User: The target is a DUF3888 domain-containing protein from an unclassified Paenibacillus.

Target sequence: MKKKISVVILLSSLLLSPTISADPNDKELLCKEALLTALGPTISNAVNGYYGFPQQYGLYDAEVIKIERERNGAFLFNVTVRVKTFTGPHNPPYGIETMTIAIDSAFPMVIDYKHQDEK

The starting design, a 64-residue minibinder: QIERMIRQFLDKLRRMIERFARRVAKKGGQASPTNVRIFFQQIAGAIEKFLRDLFAAIEQEAQQ

In silico complex, binder last:
Amino acid sequence: MKKKISVVILLSSLLLSPTISADPNDKELLCKEALLTALGPTISNAVNGYYGFPQQYGLYDAEVIKIERERNGAFLFNVTVRVKTFTGPHNPPYGIETMTIAIDSAFPMVIDYKHQDEK
Amino acid sequence: QIERMIRQFLDKLRRMIERFARRVAKKGGQASPTNVRIFFQQIAGAIEKFLRDLFAAIEQEAQQ
Repeated sequence: MKKKISVVILLSSLLLSPTISADPNDKELLCKEALLTALGPTISNAVNGYYGFPQQYGLYDAEVIKIERERNGAFLFNVTVRVKTFTGPHNPPYGIETMTIAIDSAFPMVIDYKHQDEK
Repeated sequence: QIERMIRQFLDKLRRMIERFARRVAKKGGQASPTNVRIFFQQIAGAIEKFLRDLFAAIEQEAQQ
């Protein structure tokens, strides 16, 4: 009986393999990527502010590190993101830019920024 | 329309200052030079956008 149950579970997993892209983690990833995209102007402005000249970053290297509510019951969020900056067409030197963005219903705003050189 | 734009802009400035002040207070009253520079750049950007929108609205109203 236990062997038959194990075989059914294994076969069910094989039958579901073509649909693994519907994983709940994919939804969370899409939400984070949509958030990063919506924050694009805010992130770009802060990066340019740090460097003092136009710098680029790739969304494919951007990460949402942390999302936290400023206080319980408030629709005010602090989102920590990390991006990798480039000079020209993705050429070194690279920078690692970590920033905290305060978001409410009105507008996003960077409230903390930290730069690190990538080795 | 213009009066509303001015009120909304002043409210945005107040909120920006409050957010930055709360972050500084949360960090024990310390703000790095980088954070101060980025804060003022965001303020300057908000002012620039507001002035652009304001002049466009004034010009549009004058054409009506």

Where does it sit on the target?

Model: The site spans a target strand carrying M109 through Y113, a neighboring loop with D104 and F107, and a helical patch with N45, A46, G49 and Y50. The binder lays two helices across it. All structures and binding changes here are computed by a model, and none is measured.

User: The starting design is the current lead. What happens with M16->F and I38->K together?

Model: The pair is predicted to weaken binding sharply. In the lead, binder M16 on helix 1 rests against target F107 and M109, while binder I38 on helix 2 nestles among target A46, G49, Y50, V110 and Y113. The variant cannot be placed reliably, so its contacts are unknown. A bulky ring or a charge in nonpolar surroundings could each be responsible.

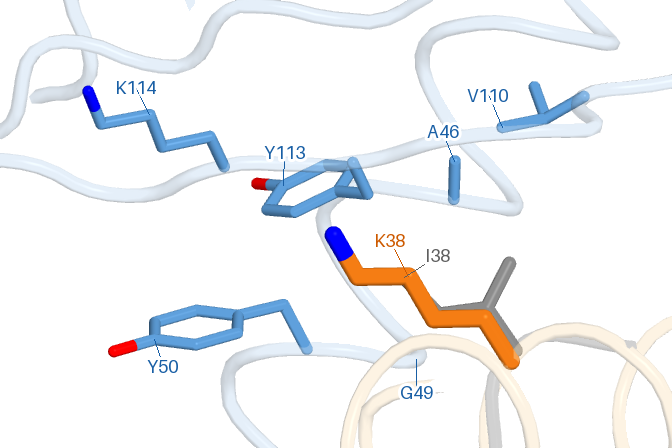
I38->K laid onto the earlier design's pose near target A46, Y50, V110 and Y113, with the old side chain gray, the new one orange and target residues blue. Dashes in these pictures mark polar contacts in a single prediction; only those that persist from model to model count as bonds in the text.

User: What about M16->L alone?

Model: Computed binding goes down steeply. Again there is no trustworthy pose to inspect. Leucine is hydrophobic too, but shorter and branched, which suggests that fitting against target F107 and M109 depends on methionine's reach and flexibility.

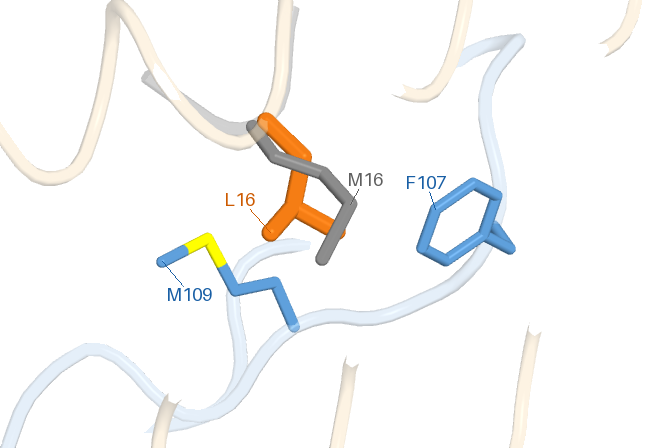
M16->L beside target F107 and M109.

User: How does N35->M fare?

Model: The prediction is essentially unchanged. Binder N35, early in helix 2, hydrogen-bonds to target D112 and the backbone of Y113. Methionine gives up those bonds and leans on target I111 and D112, apparently an even trade. The lead keeps asparagine.

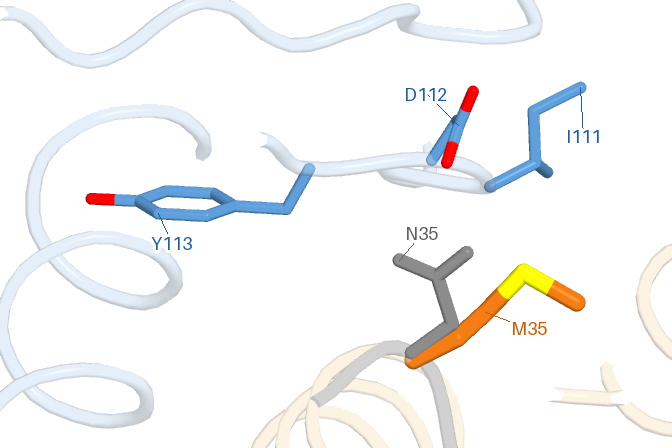
N35->M with target I111, D112 and Y113.

User: And R23->H?

Model: It comes out ahead in the prediction and becomes the current lead. On helix 1, binder R23 lies against target I111 and D112, forming a salt bridge with the latter. Histidine still touches both, and hydrogen-bonds to D112 and the I111 backbone. Binder K27 also loses its salt bridge to target D112, so a compact hydrogen-bonding ring may suit this spot better than long charged side chains.

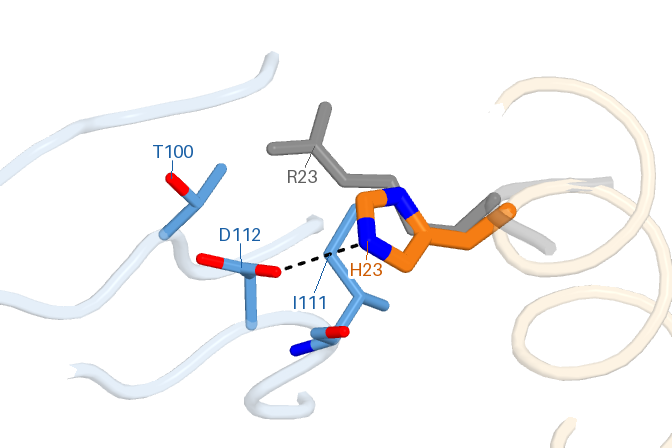
R23->H with target T100, I111 and D112.

User: What do G45->Q and F55->A do together?

Model: The predicted effect is positive, and both are carried forward. Neither original helix 2 residue has a steady target contact. The new glutamine reaches target N45 with a hydrogen bond, while binder A55 stays out of contact and binder H23 loses its bond to the target I111 backbone. The added bond and glutamine's greater helix preference are plausible reasons, though neither mutation is tested alone.

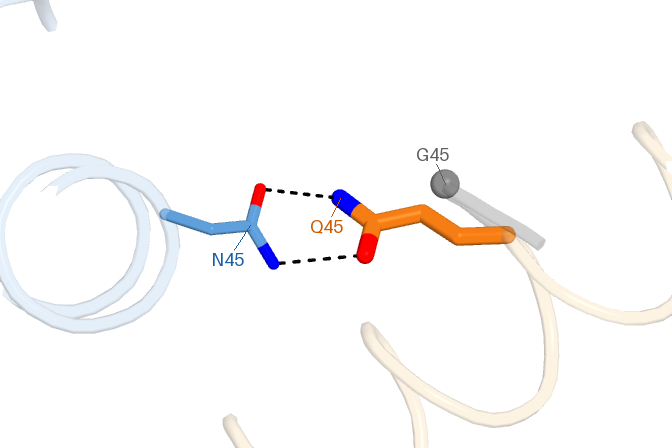
G45->Q beside target N45.

User: What is the effect of F39->Q?

Model: It is predicted to weaken binding. Binder F39 on helix 2 presses against target M109, whereas glutamine hydrogen-bonds to the target V110 backbone. A polar group must shed water to make such a bond, which may leave too little gain to replace the hydrophobic contact.

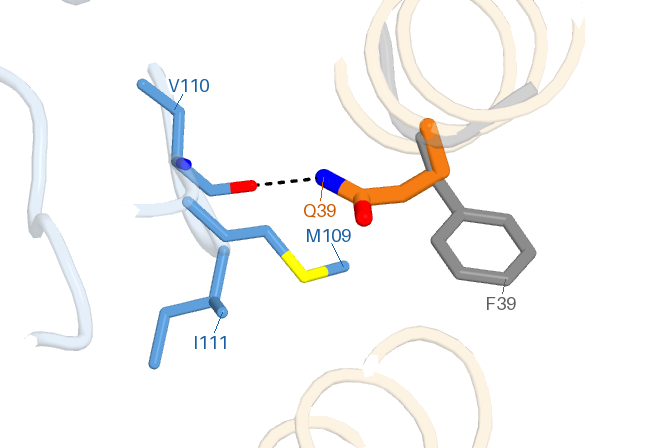
F39->Q with target M109, V110 and I111.

User: And R19->M?

Model: Computed binding holds about level, so arginine stays. From helix 1, binder R19 forms a salt bridge with target D104, hydrogen-bonds to the backbones of A102 and F107, and lies along F107 and M109. Methionine touches all of these residues without the polar bonds. Nonpolar contact seems able to compensate here.

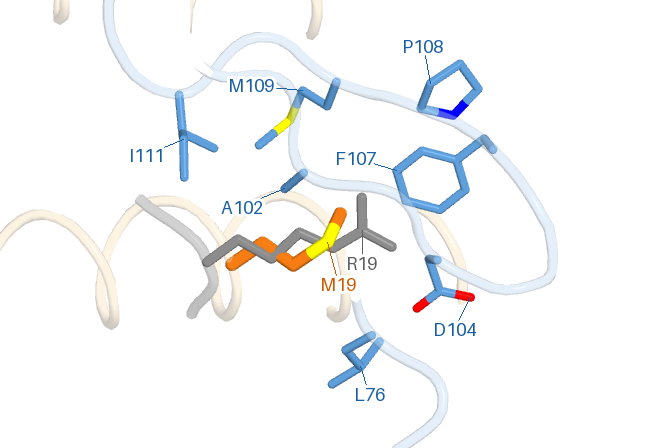
R19->M among target A102, D104, F107 and M109.

User: How about I38->L?

Model: This mutation is predicted to strengthen binding, and it joins the current lead. Just before the change, binder I38 touches target V110 and Y113; leucine touches G49 and Y113. Binder Q41 settles against target G49 and gives up a bond to the target N45 backbone, while binder K26 gains one to the target E70 backbone. Moving the side chain's branch point may let the helices seat more comfortably.

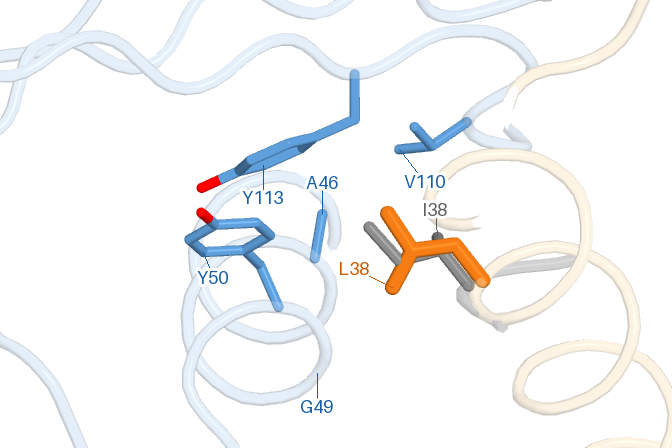
I38->L with target G49, Y50, V110 and Y113.

User: What happens with K12->W plus R37->F?

Model: The variant falls far behind in the prediction. On helix 1, binder K12 rests on target F107. Tryptophan adds contact with target A106 and M109 and bonds to the F107 backbone, but binder R15 and M16 lose touch with that residue, and binder R19 shifts its hydrogen bonds. On helix 2, binder R37 bonds to the backbones of target G49 and Y50, whereas phenylalanine only grazes G49. Either disturbance could contribute.

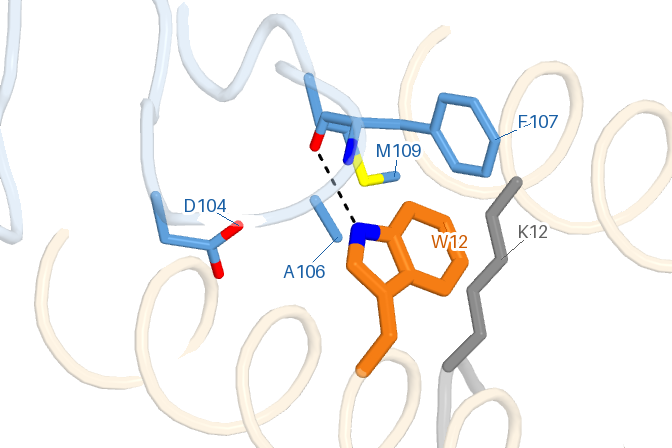
K12->W near target A106, F107 and M109.

User: And R15->M with N35->I?

Model: The predicted effect is negative. Binder position 15 on helix 1 keeps its contact with target F107 but loses its salt bridge to D104. Isoleucine at 35 replaces hydrogen bonds to target D112 and Y113 with packing against V110, I111 and D112. Binder R19, K26 and Q41 also lose bonds to the target backbone. Since methionine is tolerated at 35 in an earlier lead, the cost may lie in isoleucine's branching or the missing salt bridge.

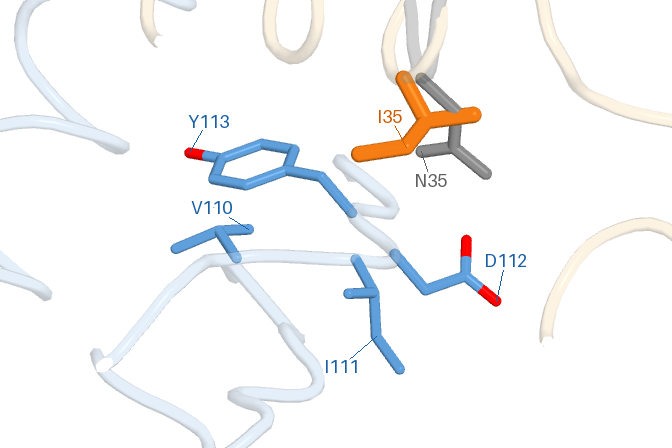
N35->I with target V110, I111, D112 and Y113.

User: How do H23->Y and T34->M fare?

Model: Together they send computed binding down. Tyrosine stays against target I111 and D112 but lacks histidine's hydrogen bond to D112. Methionine, near the start of helix 2, touches target Y50 and Y113 just as threonine does. Binder R19 gains contact with target L76, while binder Q41 lets go of target G49. The lost hydrogen bonds may matter more than the added bulk.

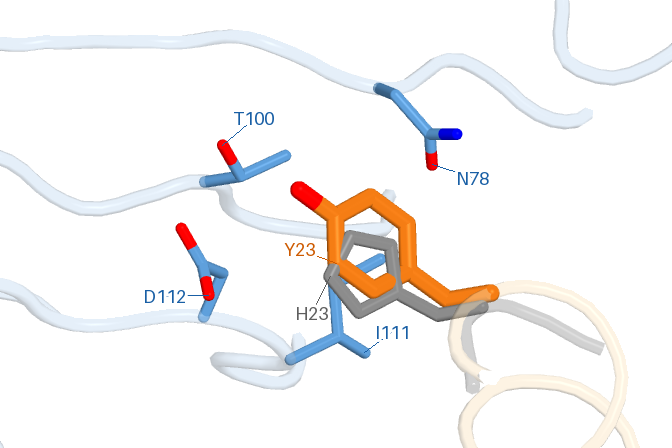
H23->Y with target N78, T100, I111 and D112.

User: What about Q41->T?

Model: It comes out behind in the prediction. Binder Q41 on helix 2 lies against target G49 and hydrogen-bonds to its backbone. Threonine makes no lasting contact, probably because it is too short. The bond from binder K26 to the target E70 backbone disappears too.

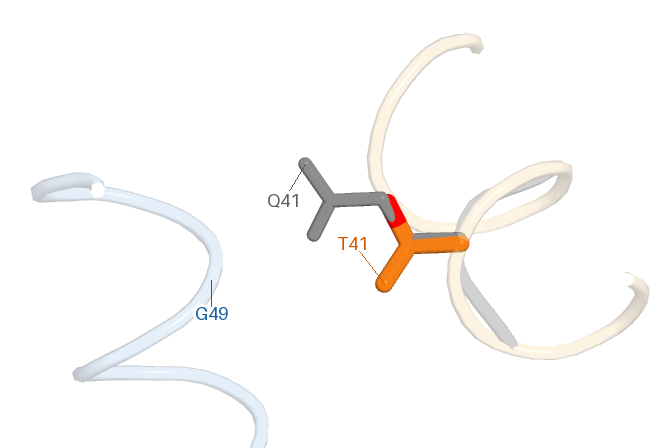
Q41->T beside target G49.

User: And T34->Y with L38->Y?

Model: These are predicted to weaken binding. Binder Y34 keeps contact with target Y50 and Y113, adding G49 and a bond to the Y50 backbone. Binder Y38 leaves target G49 and Y113 for A46 and V110, and hydrogen-bonds to N45 and A46. Meanwhile, binder R37 and Q41 lose their backbone bonds around target G49 and Y50. The large rings may gain their contacts at their neighbors' expense.

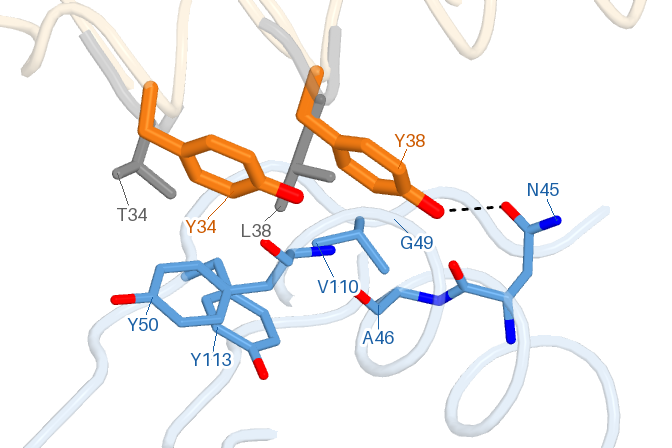
L38->Y and T34->Y among target N45, A46, G49, Y50, V110 and Y113.

User: What do Q8->A and K27->N change?

Model: The predicted effect is neutral, and neither is kept. Both sit on helix 1. Binder position 8 has no steady contact before or after, and binder K27 only brushes target D112, a contact that asparagine drops. There seems to be little to lose at either position.

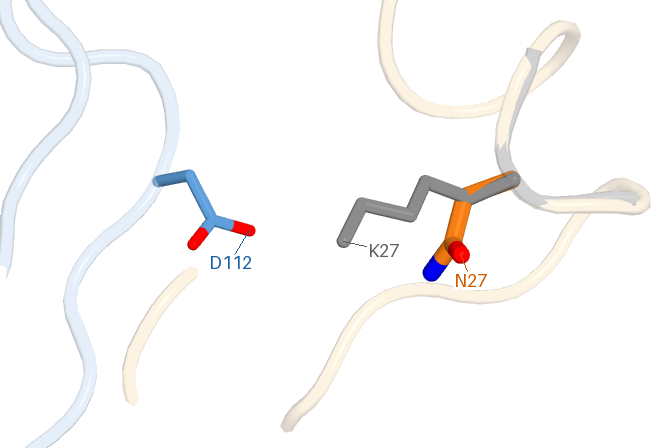
K27->N near target D112.

User: How about F39->V with Q41->T?

Model: Computed binding goes down. Valine still touches target M109, though it offers less surface than phenylalanine, and threonine again loses target G49. Because Q41->T is unfavorable alone, it could account for the result, leaving valine's effect uncertain.

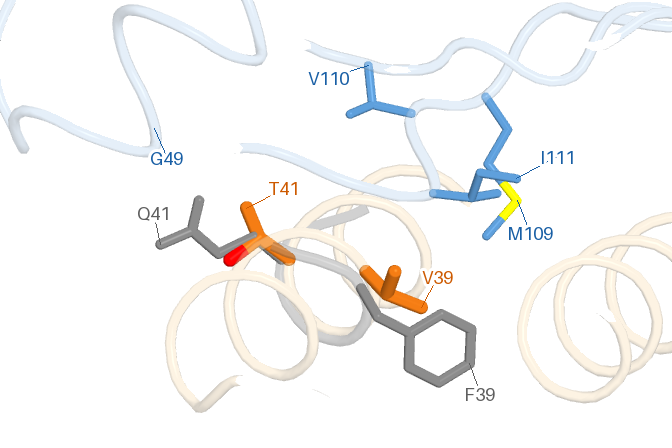
F39->V and Q41->T with target G49, M109, V110 and I111.

User: What does K12->Y do?

Model: Its predicted effect is negative. Like tryptophan, tyrosine extends lysine's contact with target F107 to A106 and M109 and bonds to the F107 backbone. Again binder R15 and M16 lose target F107, and binder R19 trades its bond to target A102 for bonds to F77, N78 and I103. The repeated pattern suggests that a large ring here displaces its neighbors from the target loop.

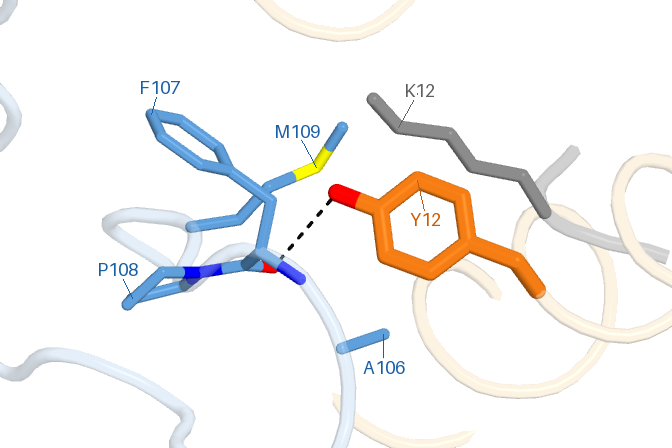
K12->Y with target A106, F107, P108 and M109.

User: And Q42->H?

Model: It is predicted to weaken binding greatly. Binder Q42 on helix 2 sits against target V110 and hydrogen-bonds to its backbone. Histidine keeps that bond but leans on target M109 instead. Binder R19 loses contact with M109, and binder K26 loses its bond to the target E70 backbone. The rigid ring may crowd the interface, although these shifts do not fully explain so large a drop.

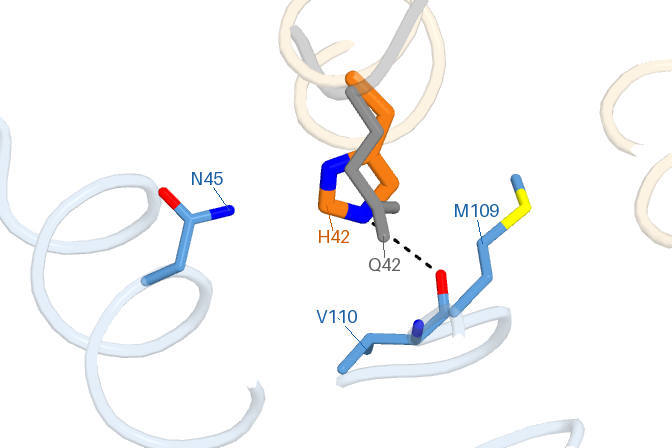
Q42->H with target N45, M109 and V110.

User: Which design is best overall, and what does this target want from a binder?

Model: The best carries R23->H, I38->L, G45->Q and F55->A. It comes out far ahead of the start in the prediction, with a confidently modelled interface.

Its sequence: QIERMIRQFLDKLRRMIERFARHVAKKGGQASPTNVRLFFQQIAQAIEKFLRDLAAAIEQEAQQ

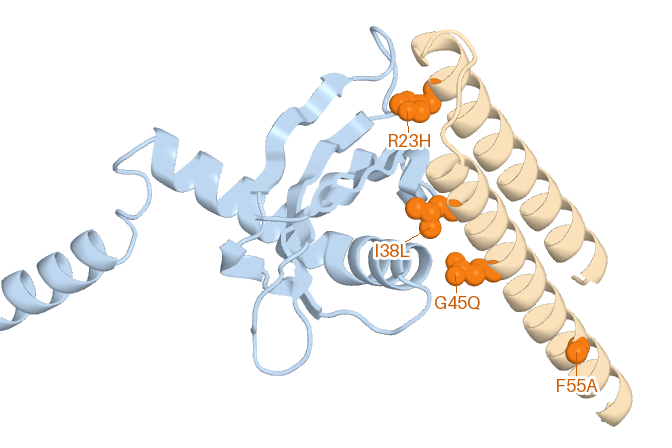
The whole final complex, with the target pale blue, the binder pale orange and side chains that differ from the start as orange spheres.

On binder helix 1, the predictions favor long, flexible side chains around target F107 and M109: K12, R15 and especially M16, with either arginine or methionine at 19. A compact, hydrogen-bonding histidine at 23 suits target D112. Binder R22 and K26 form salt bridges with target E70, though no variant tests them.

On helix 2, they favor leucine at 38 against target G49 and Y113, and a hydrophobic residue such as phenylalanine at 39 against target M109. Glutamines at 41 and 42 supply the reach and hydrogen bonds for the target backbone at G49 and V110. Binder R37 and Q45 bond to the target's helical patch, but their support comes only from paired mutations. Position 35 accepts asparagine or methionine.

The predictions argue against large rings at binder position 12, leucine at 16, glutamine at 39, a short side chain at 41 and histidine at 42. Lysine and tyrosine at 38 are also suspect, on paired evidence. Above all, they favor side chains that fit the target without pushing their neighbors off it.